Interviewer: A tyrosine sits amid charged residues on a helix of our target, a UspA-family nucleotide-binding universal stress protein from Bacillales. The binder is a nanobody, numbered sequentially rather than by an antibody scheme.

The target: MGAYKNILLGVDVHGPEGNKPFQQACAYARDHDATLHIATVLNTKGASTQERMDPKLKELKRQAYEILEDYQQQAKEKGVSHVKMILDTGSPKARITRHLVPEYDIDLVVVGATQGNKLENILLGSDAEGIIREAKCDVLTVRE

The starting nanobody: EVQLVESGGGLVQAGGSLRLSCVASGITDGPYYAAWYRQPPGNERDWVATIGPRGDSYADSVKGRFTVSRDNAKNTLYLQMNSLEPEDTATYYCWDMIDDIWGQGTLVTVSS

Predicted starting complex, target first:
């Protein structure tokens, strides 16, 4: 098996409990001694400077970081040595494939096949097909 | 707009201590989630410490020697650096993770 060095796990509003994509990403990160980047992308529908200052967006960011913190803690408890939290804003597919993958030298993207869809601000599962099509690295789609 | 200004850097001998400050100005709720990063000369920016509502966390290389804290009345984030080593030489940056604003950096040089 080729050695993965930088793995990106896309997550939504759900926590790490019972999260099969998270379990798989942790296993890959342990087996390859890779850095696990746990990312969520708040869908801002073409974010602007005014939207960045919106109190509602700031609250969503706080909530997103709290969720990412839970993932990071549990990844470390599962033996993943290097875990980073990433919060981004914009179009989830585009941000992952065009910005996060090259910025962090990601060689494996892990996404869930279906995720929560009621708050489209933190929704990655609905973009899995697009991520597979556009990413310049391996993509693992995990069913829950 | 929110601005962050780091200060407290300087030249210190190995084994010494420094306290860095990061003062936030403008409209901010304080550094709800904030971090310190450092960039050693000729290297990439490395994470040092994060402070948030659930507590603080540290890179392995600084754990036990560095402490992050805040004073909400002064809207200031601190990094207390003890037992400094030449490998700690870097420009130190603070980051307001919610507002996505970085400071300009403050240079710390640790001589042997």
């Amino acid at each position: 098996m080729g050695a993965y060095k930088n793995i990106l796990l896309g997550v939504d509003v759900h926590g790490p409990e019972g999260n099969k994509p998270f379990q798989q990403a942790c296993a890959y990160a342990r087996d390859h001694d890779a850095t696990l980047h746990i990312a969520t992308v708040l869908n801002t529908k073409g974010a602007s400077t005014q939207e960045r200052m919106d109190p509602k967006l700031k609250e969503l960011k706080r909530q997103a970081y709290e969720i990412l913190e839970d993932y990071q803690q549990q990844a470390k408890e599962k033996g993943v040595s290097h875990v980073k939290m990433i919060l981004d804003t914009g179009s989830p597919k585009a941000r992952i494939t065009r910005h996060l993958v090259p910025e962090y030298d990601i060689d494996l993207v892990v996404v869930g096949a279906t995720q929560g869809n009621k708050l489209e601000n933190i929704l990655l599962g609905s973009d899995a097909e697009g991520i597979i099509r556009e990413a310049k690295c391996d993509v693992l789609t995990v069913r829950e | 707009e929110v601005q962050l200004v780091e200060s407290g850097g300087g030249l210190v001998q190995a084994g010494g201590s420094l306290r860095l400050s990061c003062v936030a100005s403008g409209i901010t709720d304080g550094p709800y989630y904030a971090a310190w990063y450092r960039q050693p000369p000729g290297n990439e920016r490395d994470w040092v410490a994060t402070i948030g509502p659930r507590g603080d966390s540290y890179a392995d290389s600084v754990k036990g020697r560095f402490t992050v804290s805040r004073d909400n009345a002064k809207n200031t984030l601190y990094l207390q650096m003890n037992s400094l080593e030449p490998e700690d030489t870097a420009t130190y940056y603070c980051w307001d993770m919610i507002d996505d604003i970085w400071g300009q950096g403050t240079l710390v040089t640790v001589s042997s």

How do they meet?

Designer: All structures and binding outcomes here are computed, with nothing measured. That tyrosine is the target's Y65. Before it lie the basic K58, K61 and R62, and after it the acidic E66, E69 and D70, then Q72, Q73 and K76. A strand carrying H82 to M85 completes the site. The binder's three CDR loops all reach the helix. Each variant is compared with the parent, the best design so far.

Interviewer: The binder's Y33, in CDR1, rests against the target's Y65, E66 and E69, hydrogen bonding to E69 and the E66 backbone. What does Y33->K do to predicted affinity?

Designer: Lowers it sharply, leaving no reliable placement for the binder. Lysine might seem to suit two glutamates, but probably cannot replace the ring's broad contact.

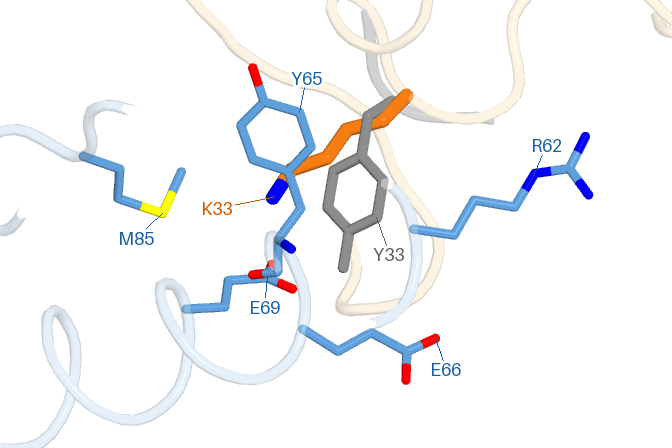
Y33->K overlaid on the parent's pose near Y65, E66 and E69, with the old side chain gray, the new one orange and target residues blue. In every panel, a dashed line is a polar contact in that particular model; the text counts only contacts that most of the models share.

Interviewer: In CDR3, W95 grazes the target's Y65 and M97 leans on it. Is W95->T with M97->W predicted to be stronger, weaker or unchanged?

Designer: Much weaker, with no dependable pose. Removing one large ring could undermine the loop, and adding another could crowd Y65. Either might be responsible.

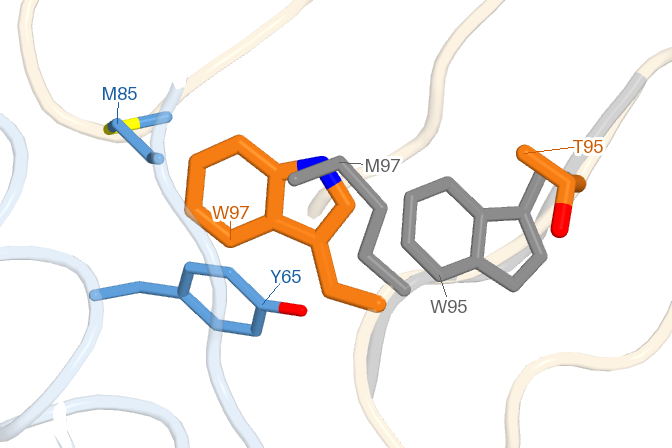
W95->T and M97->W overlaid on the parent's pose near target Y65 and M85.

Interviewer: What does Y33->H, at the tyrosine touching Y65, E66 and E69, do to modelled binding?

Designer: It weakens it greatly, and the pose becomes uncertain. A ring alone apparently isn't enough. Histidine is smaller and may not reach E69 as tyrosine does.

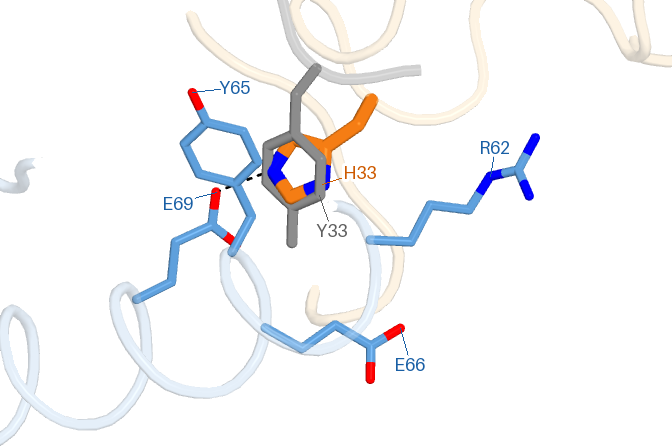
Y33->H beside target R62, Y65, E66 and E69.

Interviewer: The binder's Y32 lies against the target's R62. How does predicted affinity respond to Y32->L together with Y33->H?

Designer: It falls steeply, with no trustworthy pose. Y33->H already does that alone, so we learn little about leucine, except that it offers no rescue.

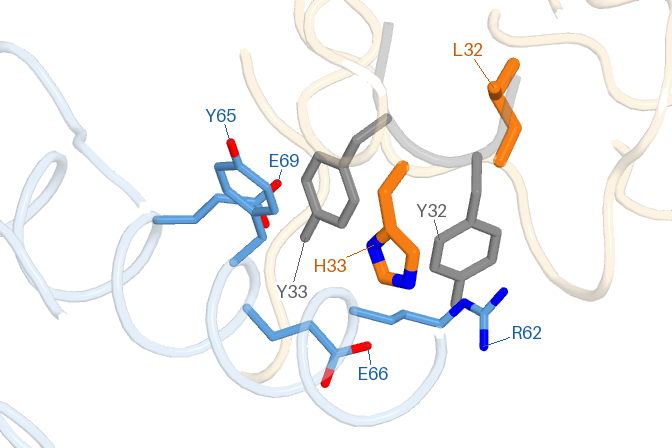
Y32->L and Y33->H beside target R62, Y65, E66 and E69.

Interviewer: I98, in CDR3, nestles among the target's K58, K61, R62 and Y65, its backbone hydrogen bonding to K61. Where does the prediction put I98->E: stronger, weaker or unchanged?

Designer: Far weaker, and the binder has no clear placement. Lysine and arginine have long hydrocarbon stems beneath their charges. Those stems and Y65 probably favor a nonpolar partner here.

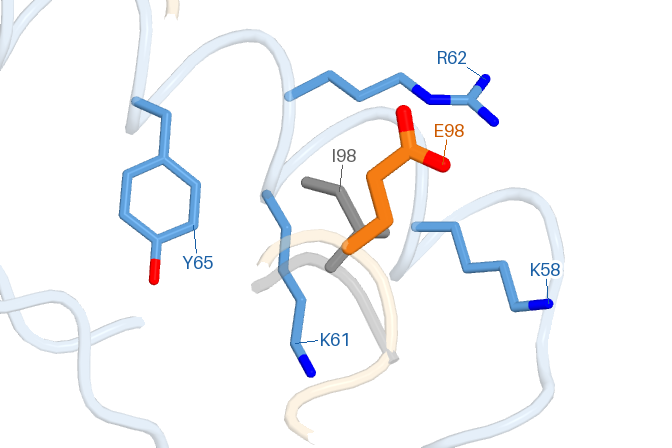
I98->E overlaid on the parent's pose among target K58, K61, R62 and Y65.

Interviewer: Back to Y32, resting on R62. What does Y32->D do to predicted binding?

Designer: It strengthens it. D32 forms a salt bridge with R62, and pairing with the arginine's charge seems more useful than laying a ring against it. This variant becomes the parent.

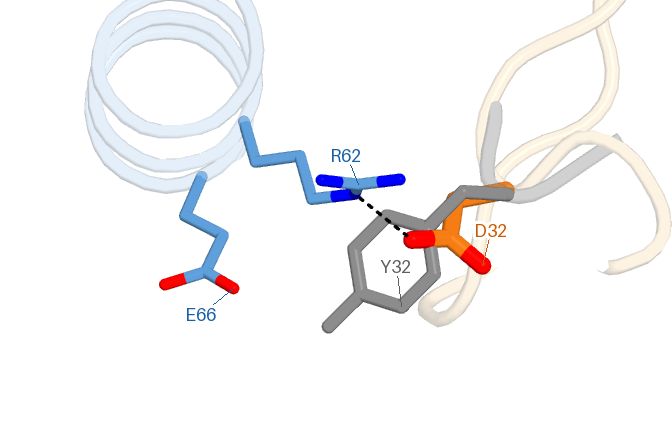
Y32->D beside target R62 and E66.

Interviewer: In this parent, I98 still contacts K58, K61, R62 and Y65. What happens to expected affinity with I98->V?

Designer: It drops heavily, and no convincing pose emerges. Valine is one carbon smaller and may give up some packing, though that hardly explains so large a change.

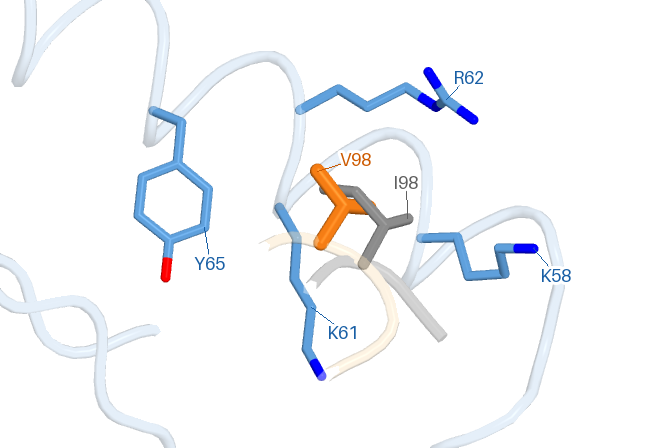
I98->V among target K58, K61, R62 and Y65.

Interviewer: R54, in CDR2, touches the target's E69 and forms a salt bridge with D70, while M97 contacts Y65. Is R54->H with M97->K modelled as stronger, weaker or the same?

Designer: Much weaker, without a settled pose. Histidine is short and mostly neutral, so it would probably lose the D70 bridge, while lysine brings charge to a nonpolar contact. Their effects can't be separated.

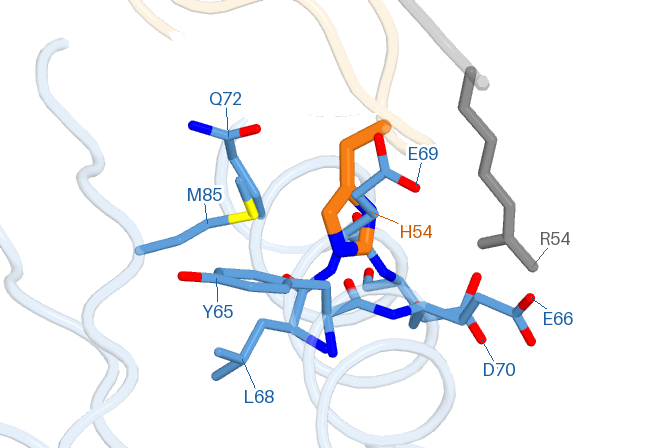
R54->H overlaid on the parent's pose near target E66, E69 and D70.

Interviewer: S57, in CDR2, just brushes the target's Q72, and I98 has its same four neighbors. What does S57->D with I98->V do to computed binding?

Designer: It strengthens it. D57 makes a salt bridge with the target's K76, V98 contacts K58 and Y65, and R54 gains a backbone hydrogen bond to E69. Since I98->V alone does badly on the same parent, S57->D makes the difference, perhaps by anchoring the helix's far end. Valine is tolerated in this setting, but isn't shown to help. Both mutations carry forward.

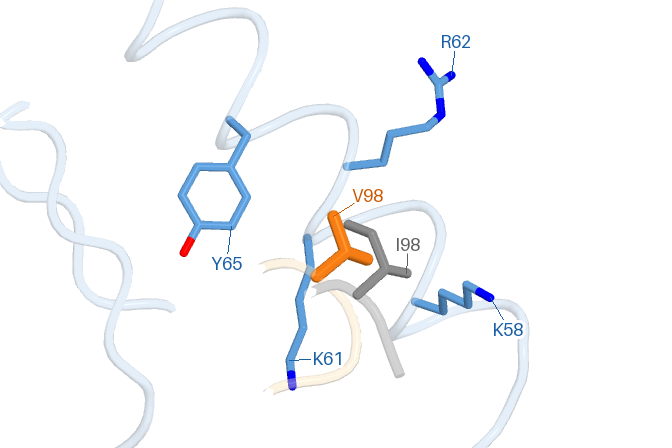
I98->V beside target K58, K61, R62 and Y65.

Interviewer: V98 now touches K58 and Y65, and the binder's D99 has a salt bridge to K58. What do V98->Y and D99->Q together do to predicted affinity?

Designer: Lower it greatly, leaving the pose unresolved. Tyrosine may be too bulky there, and neutral glutamine cannot keep the salt bridge. Either could account for it.

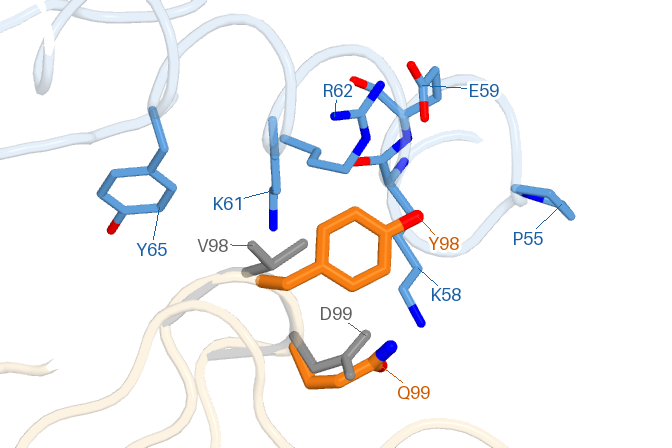
V98->Y and D99->Q overlaid on the parent's pose near target K58, K61, R62 and Y65.

Interviewer: The binder's G52 skims E69. R54 contacts E69 and Q73, bridges to D70 and bonds to E69 through its backbone. Which predicted bin takes G52->D with R54->P: stronger, weaker or unchanged?

Designer: Weaker, by a wide margin, with no reliable pose. Aspartate would put negative charge beside E69, and proline has neither a positive charge nor a backbone NH to donate. Both are plausible causes.

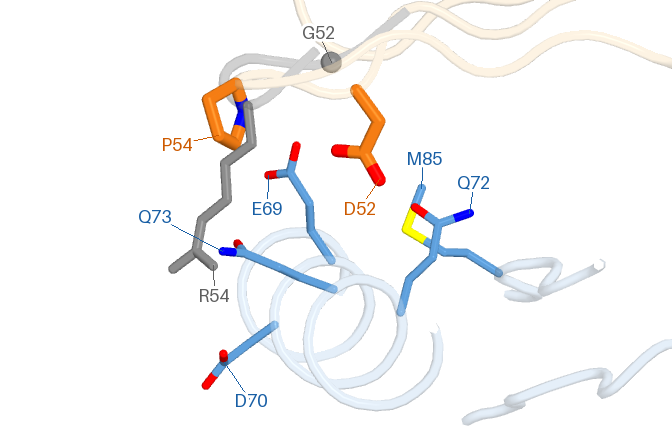
G52->D and R54->P overlaid on the parent's pose near target E69, D70 and Q73.

Interviewer: Y33 still touches Y65 and E66 and hydrogen bonds to E69, which the binder's P53 only grazes. What does Y33->D with P53->K do to modelled binding?

Designer: It weakens it severely, and the placement is doubtful. I suspect the aspartate, which removes the ring and faces two glutamates, but this pair doesn't isolate it.

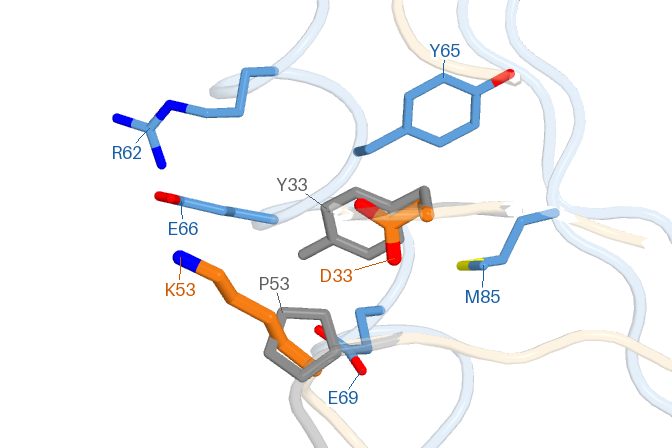
Y33->D and P53->K overlaid on the parent's pose near target Y65, E66 and E69.

Interviewer: Take P53, at the edge of E69, and R54, contacting E69, D70 and Q73. How does predicted affinity respond to P53->L with R54->K?

Designer: It rises greatly. L53 settles against E66, K54 keeps the D70 bridge and arginine's other contacts, and the backbones of L53, K54 and G55 all hydrogen bond to E69. Replacing proline frees a backbone NH, which may help the loop cup that carboxylate. Neither mutation is tested alone, so they share the credit. This is the new parent.

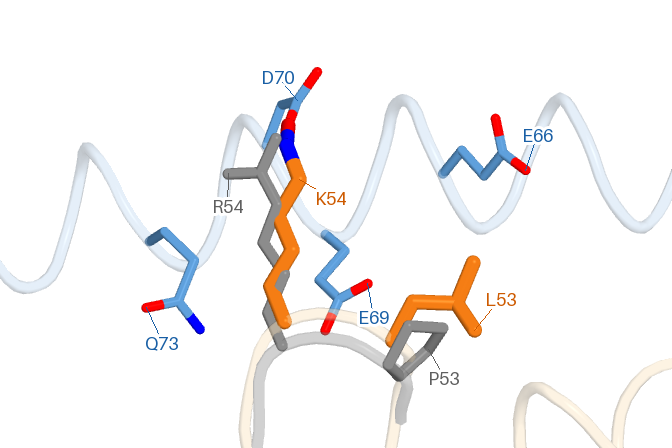
P53->L and R54->K beside target E66, E69, D70 and Q73.

Interviewer: With K54 bridging to D70 and M97 against Y65, is K54->A with M97->Y expected to be stronger, weaker or unchanged?

Designer: Far weaker, with no credible pose. Alanine gives up the salt bridge, and tyrosine may crowd the target's Y65. Again, the cause could be either.

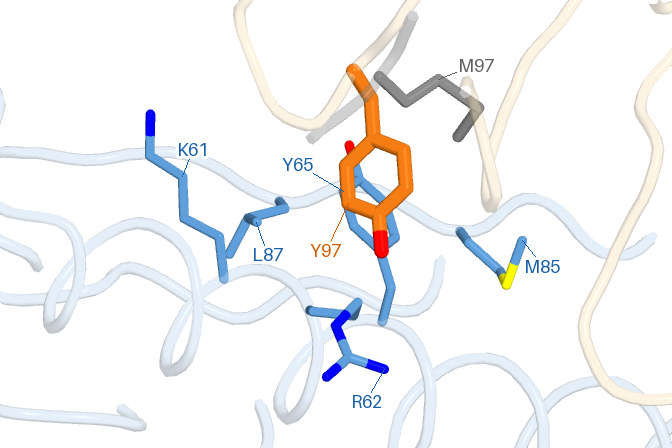
M97->Y overlaid on the parent's pose near target K61, R62, Y65 and M85.

Interviewer: Y33 keeps its contacts with Y65, E66 and E69, and D99 pairs with K58. What does Y33->R with D99->E do to predicted binding?

Designer: It weakens it drastically, and the pose is uncertain. Glutamate keeps the charge at 99, though with a longer reach. Losing Y33 is the likelier cause, given the earlier substitutions there.

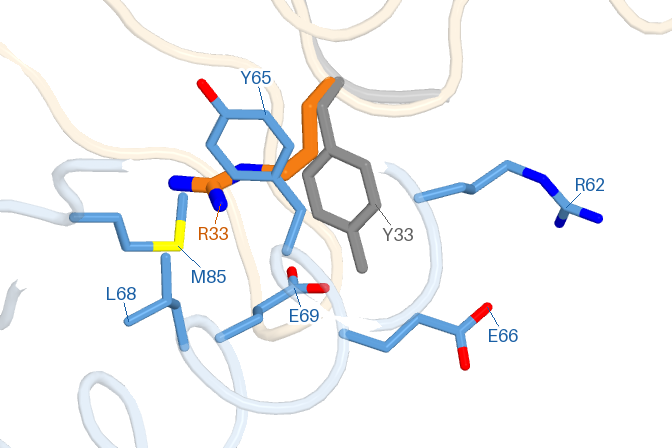
Y33->R overlaid on the parent's pose near target Y65, E66 and E69.

Interviewer: L53 lies against E66, and both it and G55 bond to E69 through their backbones. What do L53->K and G55->E do to computed affinity?

Designer: Nothing meaningful; it holds about steady. K53 forms a salt bridge with E66 and E55 another with K76. Both backbone bonds survive, while V98 loses a contact it has with R62 in the parent. Exposed salt bridges may barely repay the cost of shedding water, and D57 already serves K76. The parent stays.

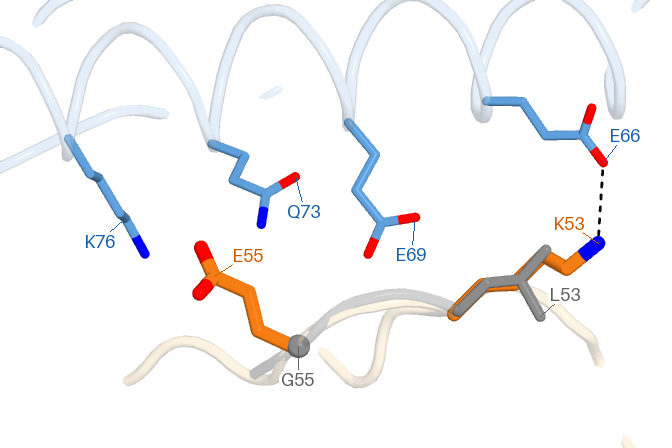
L53->K and G55->E beside target E66, E69, Q73 and K76.

Interviewer: The binder's T50 lightly touches the target's M85, as G52 does E69. Is T50->E with G52->I predicted to be stronger, weaker or the same?

Designer: Much weaker, with no dependable placement. Glutamate would bring charge beside a methionine, and isoleucine could crowd the loop around E69. Light contact needn't mean spare room, though neither mutation is isolated.

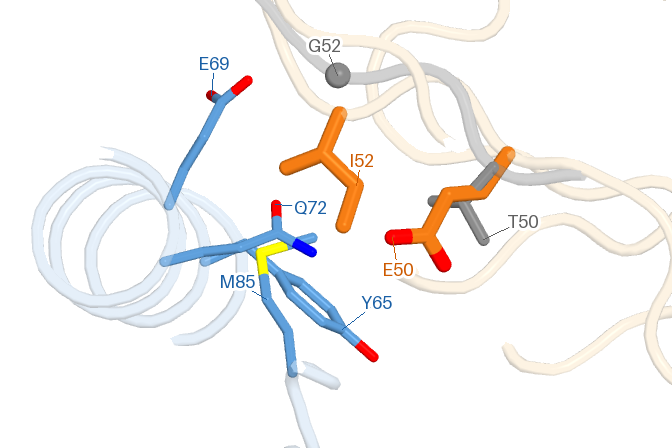
T50->E and G52->I overlaid on the parent's pose near target Y65, E69 and M85.

Interviewer: With Y33 against Y65, E66 and E69, and T50 skimming M85, what does Y33->H with T50->I do to modelled binding?

Designer: It weakens it greatly, leaving the pose in doubt. Isoleucine could suit a methionine, but histidine at 33 is damaging alone in the starting design and may mask any benefit.

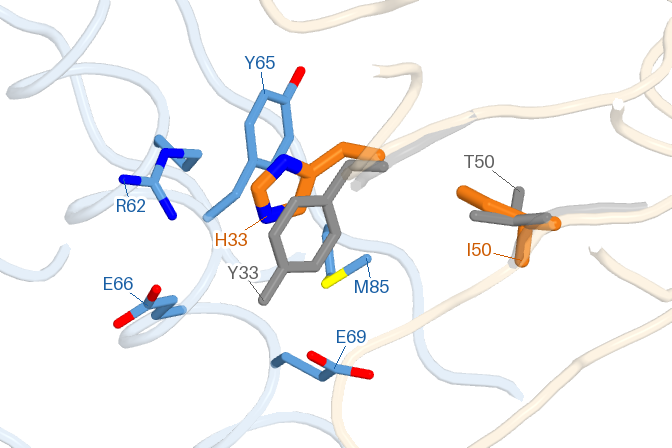
Y33->H and T50->I overlaid on the parent's pose near target Y65, E66, E69 and M85.

Interviewer: Which design comes out best overall?

Designer: The one carrying Y32->D, P53->L, R54->K, S57->D and I98->V. It is predicted to bind far better than the start, with a confidently modelled interface.

Its sequence: EVQLVESGGGLVQAGGSLRLSCVASGITDGPDYAAWYRQPPGNERDWVATIGLKGDDYADSVKGRFTVSRDNAKNTLYLQMNSLEPEDTATYYCWDMVDDIWGQGTLVTVSS

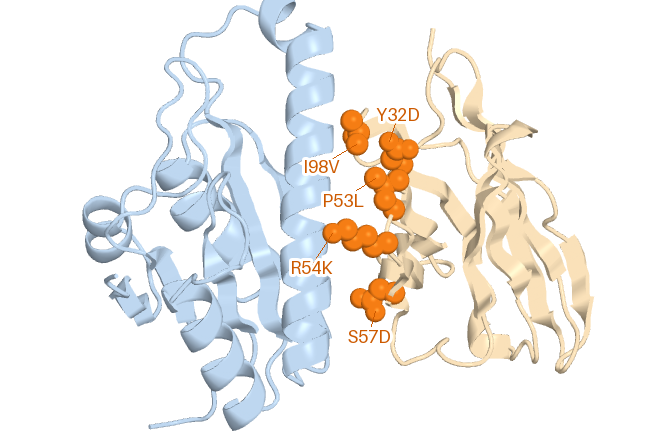
The whole final complex, with the target pale blue, the binder pale orange and side chains that differ from the start as orange spheres.

Interviewer: So what does this target want from a binder?

Designer: The predictions favor matching the charges along the helix: aspartates at binder positions 99, 32 and 57 for the target's K58, R62 and K76, and a long positive side chain at 54 for D70. The target's E69 is held by Y33 and the backbone of residues 53 to 55, where leucine at 53 and lysine at 54 do well together. Around Y65, they favor Y33, M97 and a modest nonpolar residue at 98, with valine succeeding only alongside D57. The framework's W47 and D60 also meet the target's K84 and H82, though neither is varied.

They argue against replacing Y33 or putting glutamate at 98. More tentatively, since the evidence comes from paired mutations, avoid losing the charge at 54 or 99, enlarging G52, or putting bulky rings at 97 and 98. Extra salt bridges from 53 and 55 together bring no predicted gain.